# Side-chain swaps in a minibinder against a DNA repair methyltransferase

The surface covered by this binder lies on methylated-DNA--protein-cysteine methyltransferase. It is a patch of helices and loops where positively charged arginines mingle with small, polar and hydrophobic residues.

Target sequence: LRRMDKTCEMKYKIMDSPLGKIEMSACESGLHGIRLLGQKIPEAHCSPGVVPASLQETVEPLTQCAAWLEAYFQDPAAIQGLPLPALHHPLLQRDSFTRQVLWKLLKAVKVGEVVSYQQLAALAGNPRAARAVGGAMRSNPIPILIPCHRVISSSGAMGNYTGGLAIKQWLLAHEGANL

Starting binder, 67 residues: NRKEIKKKIEEYFDLMENADSYDELYRLLDQLEKVAGDEVYSEEYQEDFDDSVNKFLKRMEEKEAAQ

Co-folded model of the target and the binder:
């Protein structure tokens, strides 16, 4: 615990998807995370006959994220008209290269597009920092919505992806990306 | 041994923020990932990792501006 003065009351929501279970987390100020759980049922959040209070309560960012994800999985071309939830994860609140990279990725790289690590580094203002972009992709707390799966090597190789290479390939194919 | 891994991660953060070139930073990042894997990007370390990289990048920007 490095921060001393900010407390978020976290709420959680789990949804089904073609990639398995997805957990979303948010506070009233915004979305904190998306976590790909796969086919595993989370022990802490889903027990037979008992629904934790955090799964029964919602905040606007969770509702917006769930609606966005449902539309994305149904038809990724349809998400452009949907409101994005506010984002509140600490990495997105600080003035840093990681925030710049994640924000630029979110804004500049659309469904069906890909960029290289070097191209994204240049878009984020430091064309010499491609390796640091790789670290930022590994640190992304909100995958899919912040589309780190669209970042590939300049040779076209997929690289690694949190949750596995198969998930990255699925997402790119779902979007119709030209590799 | 988690205690030893934590100590090494913190040593790498210090080395990274004081690196003198992009090549040195990238070598250190590769070595850090060999030692700690994805733990360096976990909630426990991700802010300190980001701070170390950002300090390095700020120094390089200042160095180039002074040339």
């Amino acid at each position: 615990l490095r921060r001393m003065d900010k407390t978020c009351e976290m709420k959680y929501k789990i949804m089904d998807s073609p990639l398995g279970k997805i957990e979303m987390s948010a506070c009233e100020s915004g979305l904190h995370g998306i976590r790909l759980l796969g086919q595993k049922i989370p022990e802490a959040h889903c027990s037979p006959g008992v629904v934790p209070a955090s799964l029964q309560e919602t905040v606007e960012p969770l509702t917006q994220c769930a609606a966005w994800l449902e539309a994305y999985f149904q038809d990724p071309a349809a998400i452009q008209g949907l409101p994005l939830p506010a984002l509140h994860h600490p990495l997105l609140q600080r003035d840093s290269f990681t925030r710049q990279v994640l924000w630029k990725l979110l804004k500049a790289v659309k469904v069906g597009e890909v960029v290289s690590y070097q191209q994204l580094a240049a878009l984020a203002g430091n064309p010499r920092a491609a390796r640091a972009v790789g670290g930022a992709m590994r640190s992304n707390p909100i995958p899919i919505l912040i589309p780190c799966h669209r970042v590939i090597s300049s040779s076209g190789a997929m690289g690694n992806y949190t949750g596995g290479l198969a998930i990255k390939q699925w997402l790119l194919a779902h979007e119709g990306a030209n590799l | 041994n988690r205690k030893e891994i934590k100590k090494k991660i913190e040593e790498y953060f210090d080395l990274m923020e004081n690196a003198d070139s992009y090549d040195e930073l990238y070598r250190l990042l590769d070595q850090l990932e060999k030692v700690a894997g994805d733990e360096v990007y976990s909630e426990e370390y991700q802010e300190d990792f980001d701070d170390s990289v950002n300090k390095f990048l700020k120094r390089m920007e200042e160095k180039e501006a002074a040339q």

The binder's second helix and the following loop face the target from N126 to R138, while its third helix runs mainly along target residues H89 to T98. All structures and outcomes here are computed rather than measured, and real binding may differ. Each mutant makes one swap in the reference, the best design so far, and is compared with it.

## 1. Y41→W

Is Y41→W predicted to compromise binding relative to the starting design? Yes, severely. In the binder's loop, Y41 rests against target G135 and R138, whereas the tryptophan mutant cannot be placed reliably on the target. Glycine leaves room for a ring to approach the target helix, but the larger indole may not fit there.

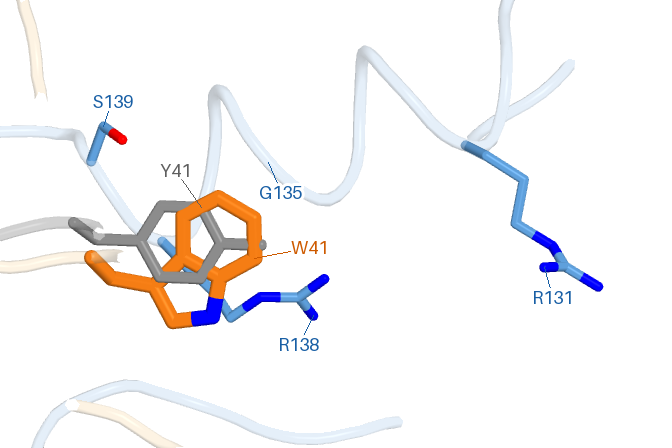
Y41→W near target R131, G135, R138 and S139, with the old side chain gray, the new one orange and target residues blue. These views use one predicted model apiece and draw its polar contacts as dashes; only those that persist from model to model count as bonds in the text.

## 2. Y22→E

How does Y22→E fare against the reference? It is predicted to fare far worse. Y22, on the binder's second helix, hydrogen-bonds to target N126 and lies against R128. With glutamate, no dependable arrangement of the complex emerges. A negative charge near an arginine seems a poor substitute for the broad face of a ring.

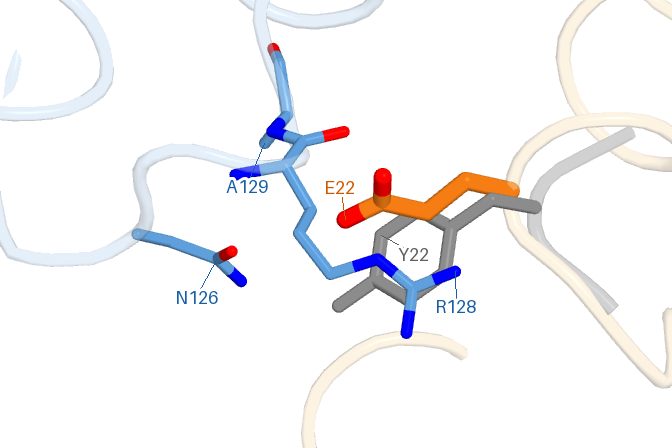
Y22→E, superimposed on the earlier design's pose, near target N126, R128 and A129.

## 3. E47→I

Should E47→I count as a gain-of-binding swap? Yes, the predicted gain is large. On the binder's third helix, E47 only grazes target P90 and R94, while isoleucine nestles against P90, L91 and R94. Its branched hydrocarbon probably covers this partly hydrophobic spot without the cost of drawing a charge out of water. This mutant becomes the reference.

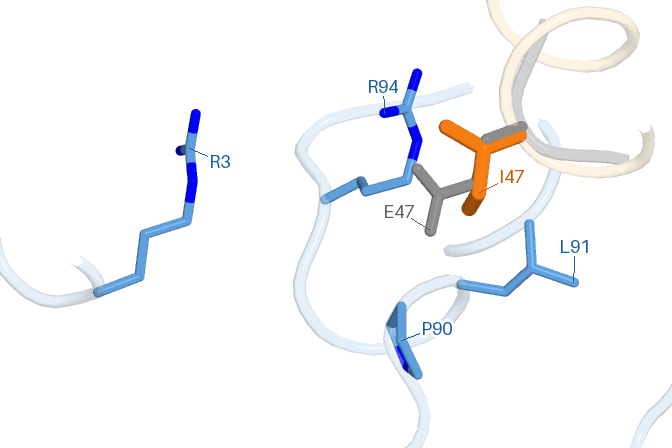
E47→I with target R3, P90, L91 and R94.

## 4. D30→R

Does D30→R make the modelled association less stable? Yes, much less. D30, on the binder's second helix, forms a salt bridge with target R131, and the mutant has no trustworthy placement. Reversing the charge removes that attraction and presumably sets two arginines repelling each other.

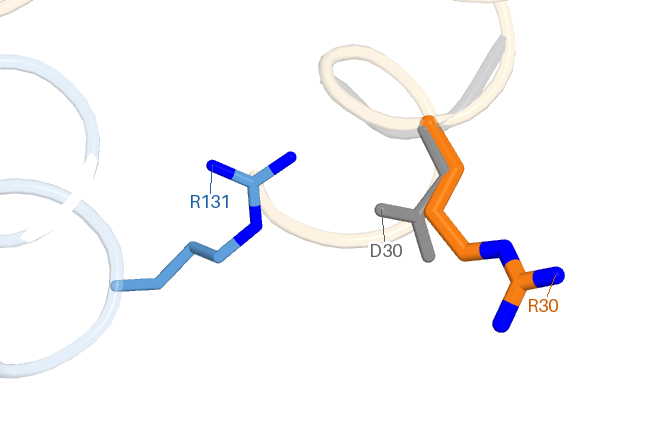
D30→R, superimposed on the earlier design's pose, beside target R131.

## 5. Y22→E alongside I47

Does Y22→E hurt predicted binding now that the binder carries I47? Yes, badly. The tyrosine that meets target N126 and R128 is gone, and again the binder's position is uncertain. The added packing on the third helix apparently cannot compensate.

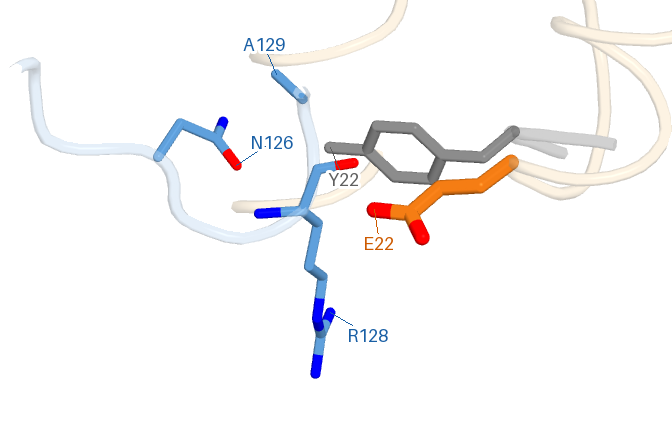
Y22→E near target N126, R128 and A129.

## 6. D30→E

Gain, loss or no change from D30→E? A loss is predicted. The binder's salt bridge from this position to target R131 dwindles to a glancing contact, and a new hydrogen bond from binder Y41 to target R138 does not make up for it. Since the charge is unchanged, glutamate's extra methylene probably puts the carboxylate out of position.

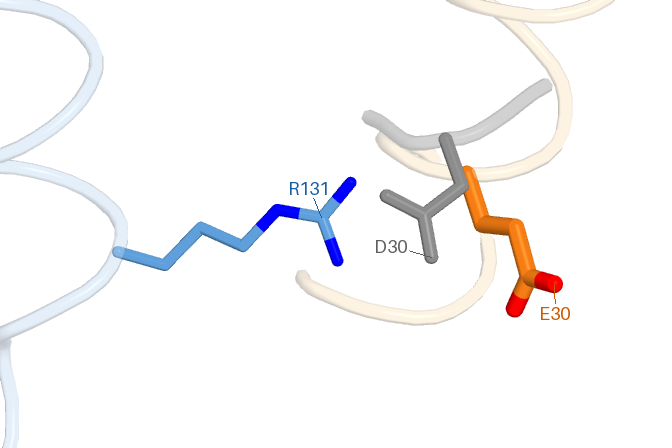
D30→E beside target R131.

## 7. E10→D

Is E10→D expected to compromise binding? No, it roughly matches the reference. Position 10 lies on the binder's first helix, where neither acid keeps contact with the target, so shortening it has little to disturb. E10 stays.

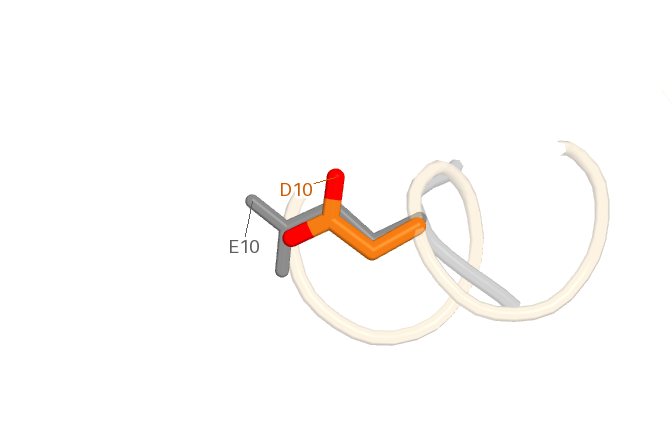
E10→D, with no target residue near enough to draw.

## 8. Y41→V

How does Y41→V compare with the reference? It fares far worse in the prediction. Valine still touches target R138 but lacks tyrosine's contact with G135, and binder E33 loses its salt bridges to target R131 and R138. A short, branched side chain seems unable to fill the ring's place, which may unsettle the neighbouring charge pairs.

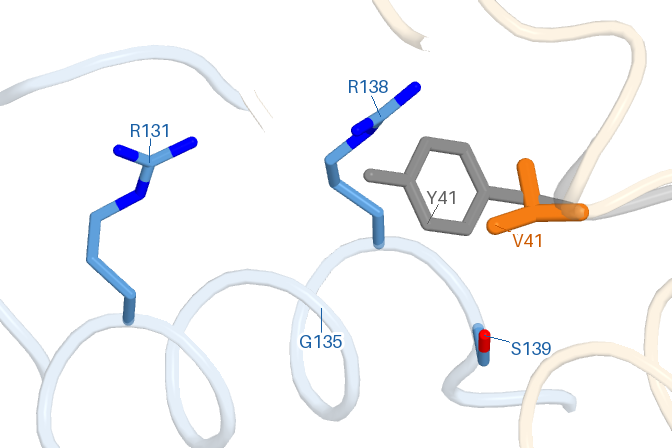
Y41→V with target R131, G135, R138 and S139.

## 9. L29→E

Is L29→E a gain-of-binding swap? No, its predicted effect is about neutral. On the binder's second helix, leucine's packing against target R131 gives way to a salt bridge with the same arginine. Meanwhile binder E33 loses its own bridge to R131, and binder D50 its hydrogen bond to target S96. The gain and losses plausibly cancel, and L29 is kept.

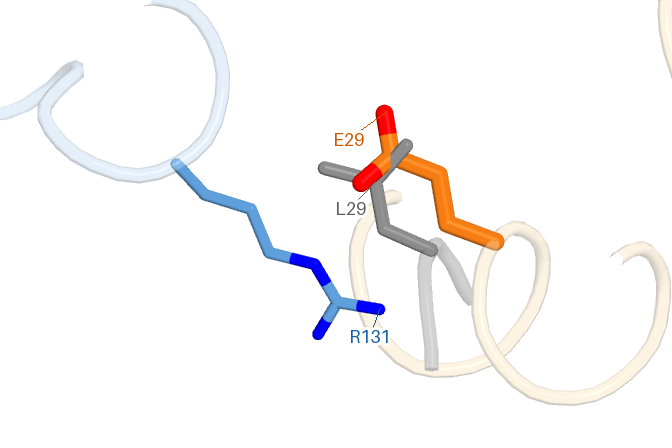
L29→E beside target R131.

## 10. Y26→D

Does Y26→D destabilize the association? No, the complex is predicted to be more stable. Y26, on the binder's second helix, hydrogen-bonds to the backbone of target R128 and leans on R131. Aspartate keeps only the R131 contact, and binder Y22 loses its hydrogen bond to target N126. In exchange, binder L29 gains a backbone hydrogen bond to target R131 and contact with A132, while binder F49 settles against target G135.

A small acid may let the helix sit more snugly on this positive surface, although D26 forms no salt bridge itself. The reference now carries D26 and I47.

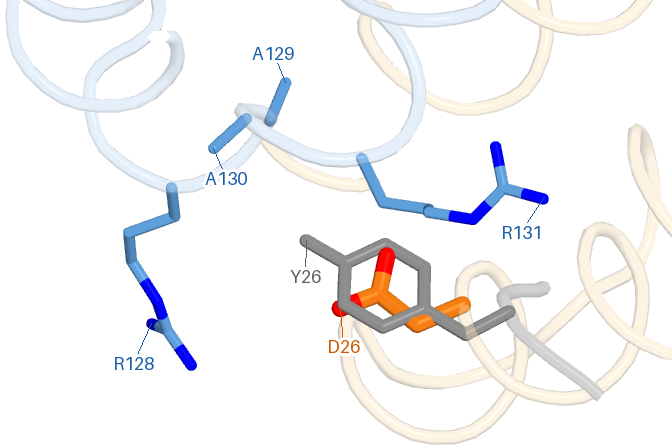
Y26→D with target R128, A129, A130 and R131.

## 11. R59→K

Does R59→K hurt binding? No, predicted binding is essentially unchanged. This position on the binder's third helix stays positive and makes no lasting contact with the target either way. The reference keeps R59.

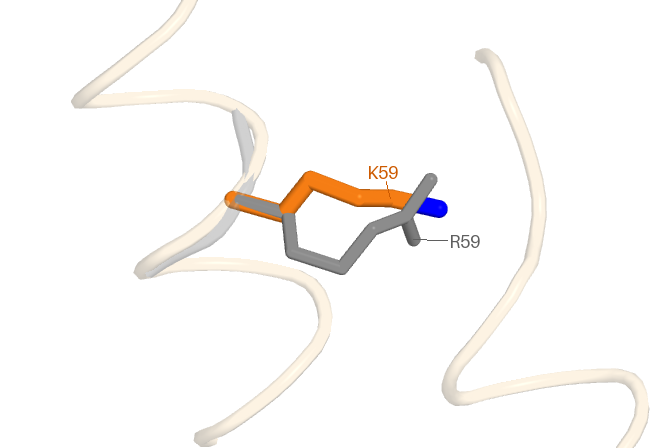
R59→K, with no target residue close enough to show.

## 12. D51→G

Does D51→G bring a gain, a loss or no change? Essentially no change is predicted. Glycine removes a salt bridge between the binder's third helix and target R94. That bridge appears dispensable, perhaps because binder D50 also pairs with R94. The swap is not carried forward.

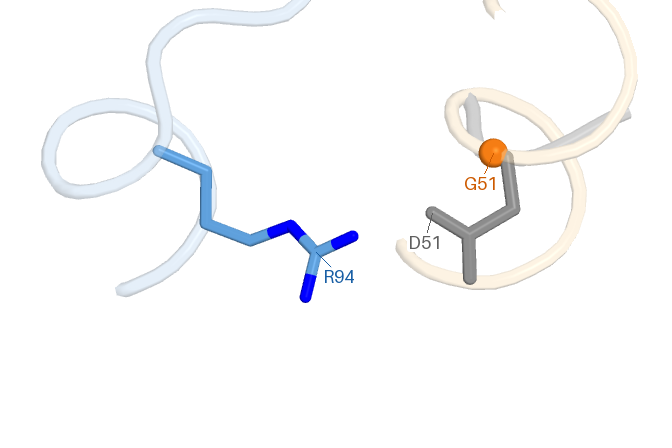
D51→G beside target R94.

## 13. D26→L

Does D26→L compromise modelled binding? Yes, greatly. Leucine still touches target R131, but binder L29 loses its backbone hydrogen bond to R131 and its packing with target A132, and binder F49 parts from target G135. These are the contacts that arrive with aspartate. Leucine, like tyrosine, is larger and uncharged, so size, charge or both may explain why D26 outperforms them.

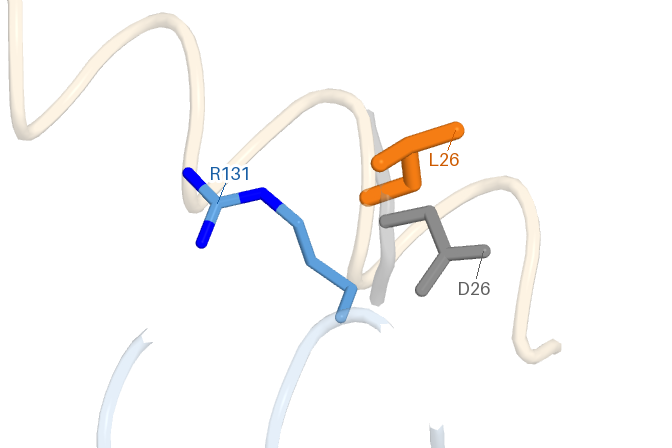
D26→L beside target R131.

## 14. Y22→Q

How does Y22→Q fare against the reference? Worse, by prediction. Glutamine still lies against target R128, but contacts shift elsewhere. Target R131 loses its backbone hydrogen bond from binder L29 and its salt bridge with binder E33, and target R138 loses its bridge with binder D38. New packing of binder E33, E43 and Q46 against target R138, P90 and S139, respectively, does not compensate. Together with the glutamate mutants, this suggests that the ring helps seat the second helix.

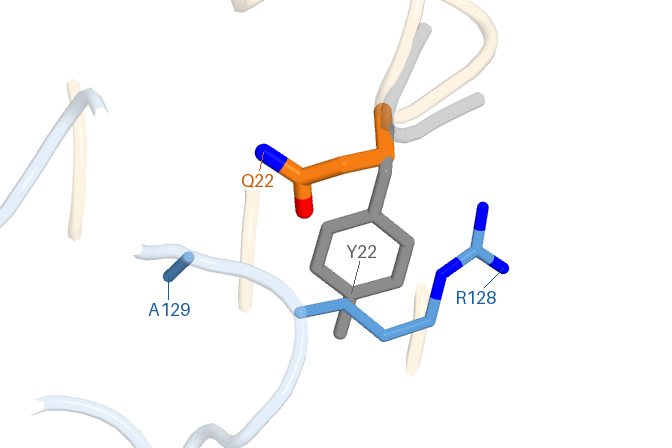
Y22→Q near target R128 and A129.

## 15. Y41→K

Should Y41→K be considered a gain-of-binding swap? No, it loses predicted binding. Lysine reaches target R138 but not G135. The binder also gives up the L29 backbone hydrogen bond and E33 salt bridge to target R131, and the D38 bridge to target R138. Like valine, lysine has no flat ring to cover the glycine, and its positive charge may be unwelcome among arginines.

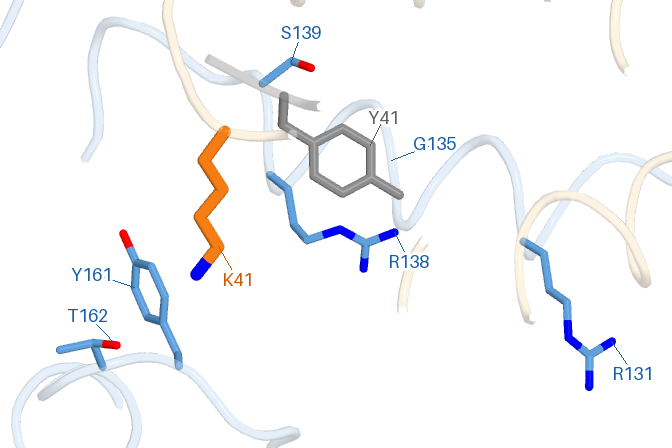
Y41→K with target R131, G135, R138, S139, Y161 and T162.

## 16. E64→Q

Does E64→Q make the association less stable? No, computed stability is about the same. Near the end of the binder's third helix, E64 only brushes target R128 in the current reference, and glutamine holds no persistent contact. There seems to be little to lose, and E64 stays.

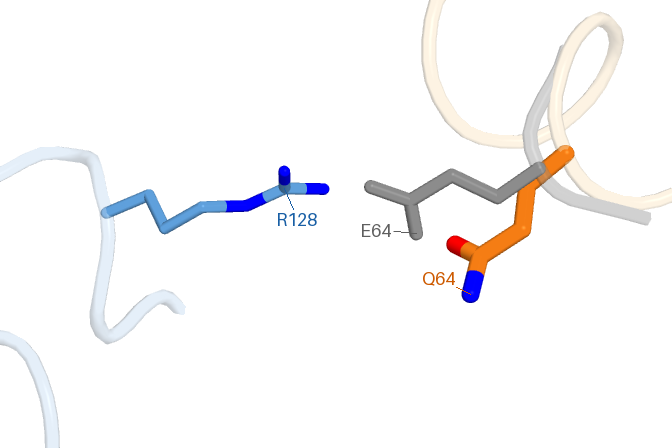
E64→Q near target R128.

## What this target asks of a binder

The best design overall carries Y26→D and E47→I and is predicted to bind far better than the start.

Final sequence: NRKEIKKKIEEYFDLMENADSYDELDRLLDQLEKVAGDEVYSEEYQIDFDDSVNKFLKRMEEKEAAQ

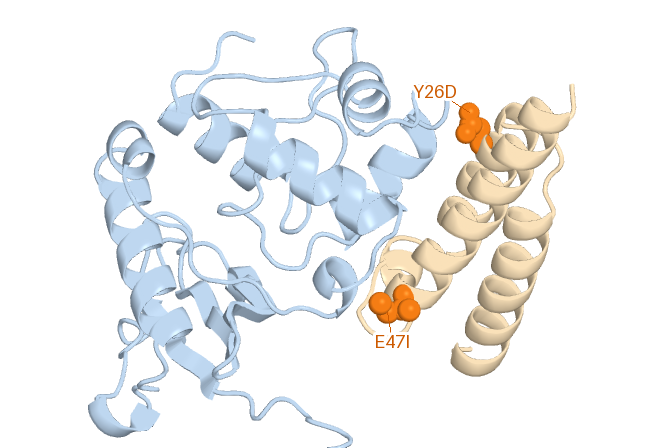
The whole final complex, with the target pale blue, the binder pale orange and the side chains that differ from the start as orange spheres.

The predictions favor well-placed acids facing target R131 and R138. On the binder, aspartate is the best residue tried at both 26 and 30, with E33 and D38 supplying further salt bridges. They also favor tyrosine at binder position 22, against target R128, and at 41, over target G135 and R138.

On the binder's third helix, hydrophobic isoleucine at 47 suits target P90, L91 and R94 far better than glutamate. Binder Q46, D50 and N54 add hydrogen bonds, and F49, V53 and L57 add packing, though these, like E33 and D38, are not tested by swaps.

The predictions argue against replacing either tyrosine, lengthening or reversing the acid at 30, or placing a bulky neutral residue at 26. The swaps tried at binder positions 10, 29, 51, 59 and 64 matter little, even when they make or break a salt bridge. An edit is therefore best judged by what happens across the whole interface as well as by its own contacts.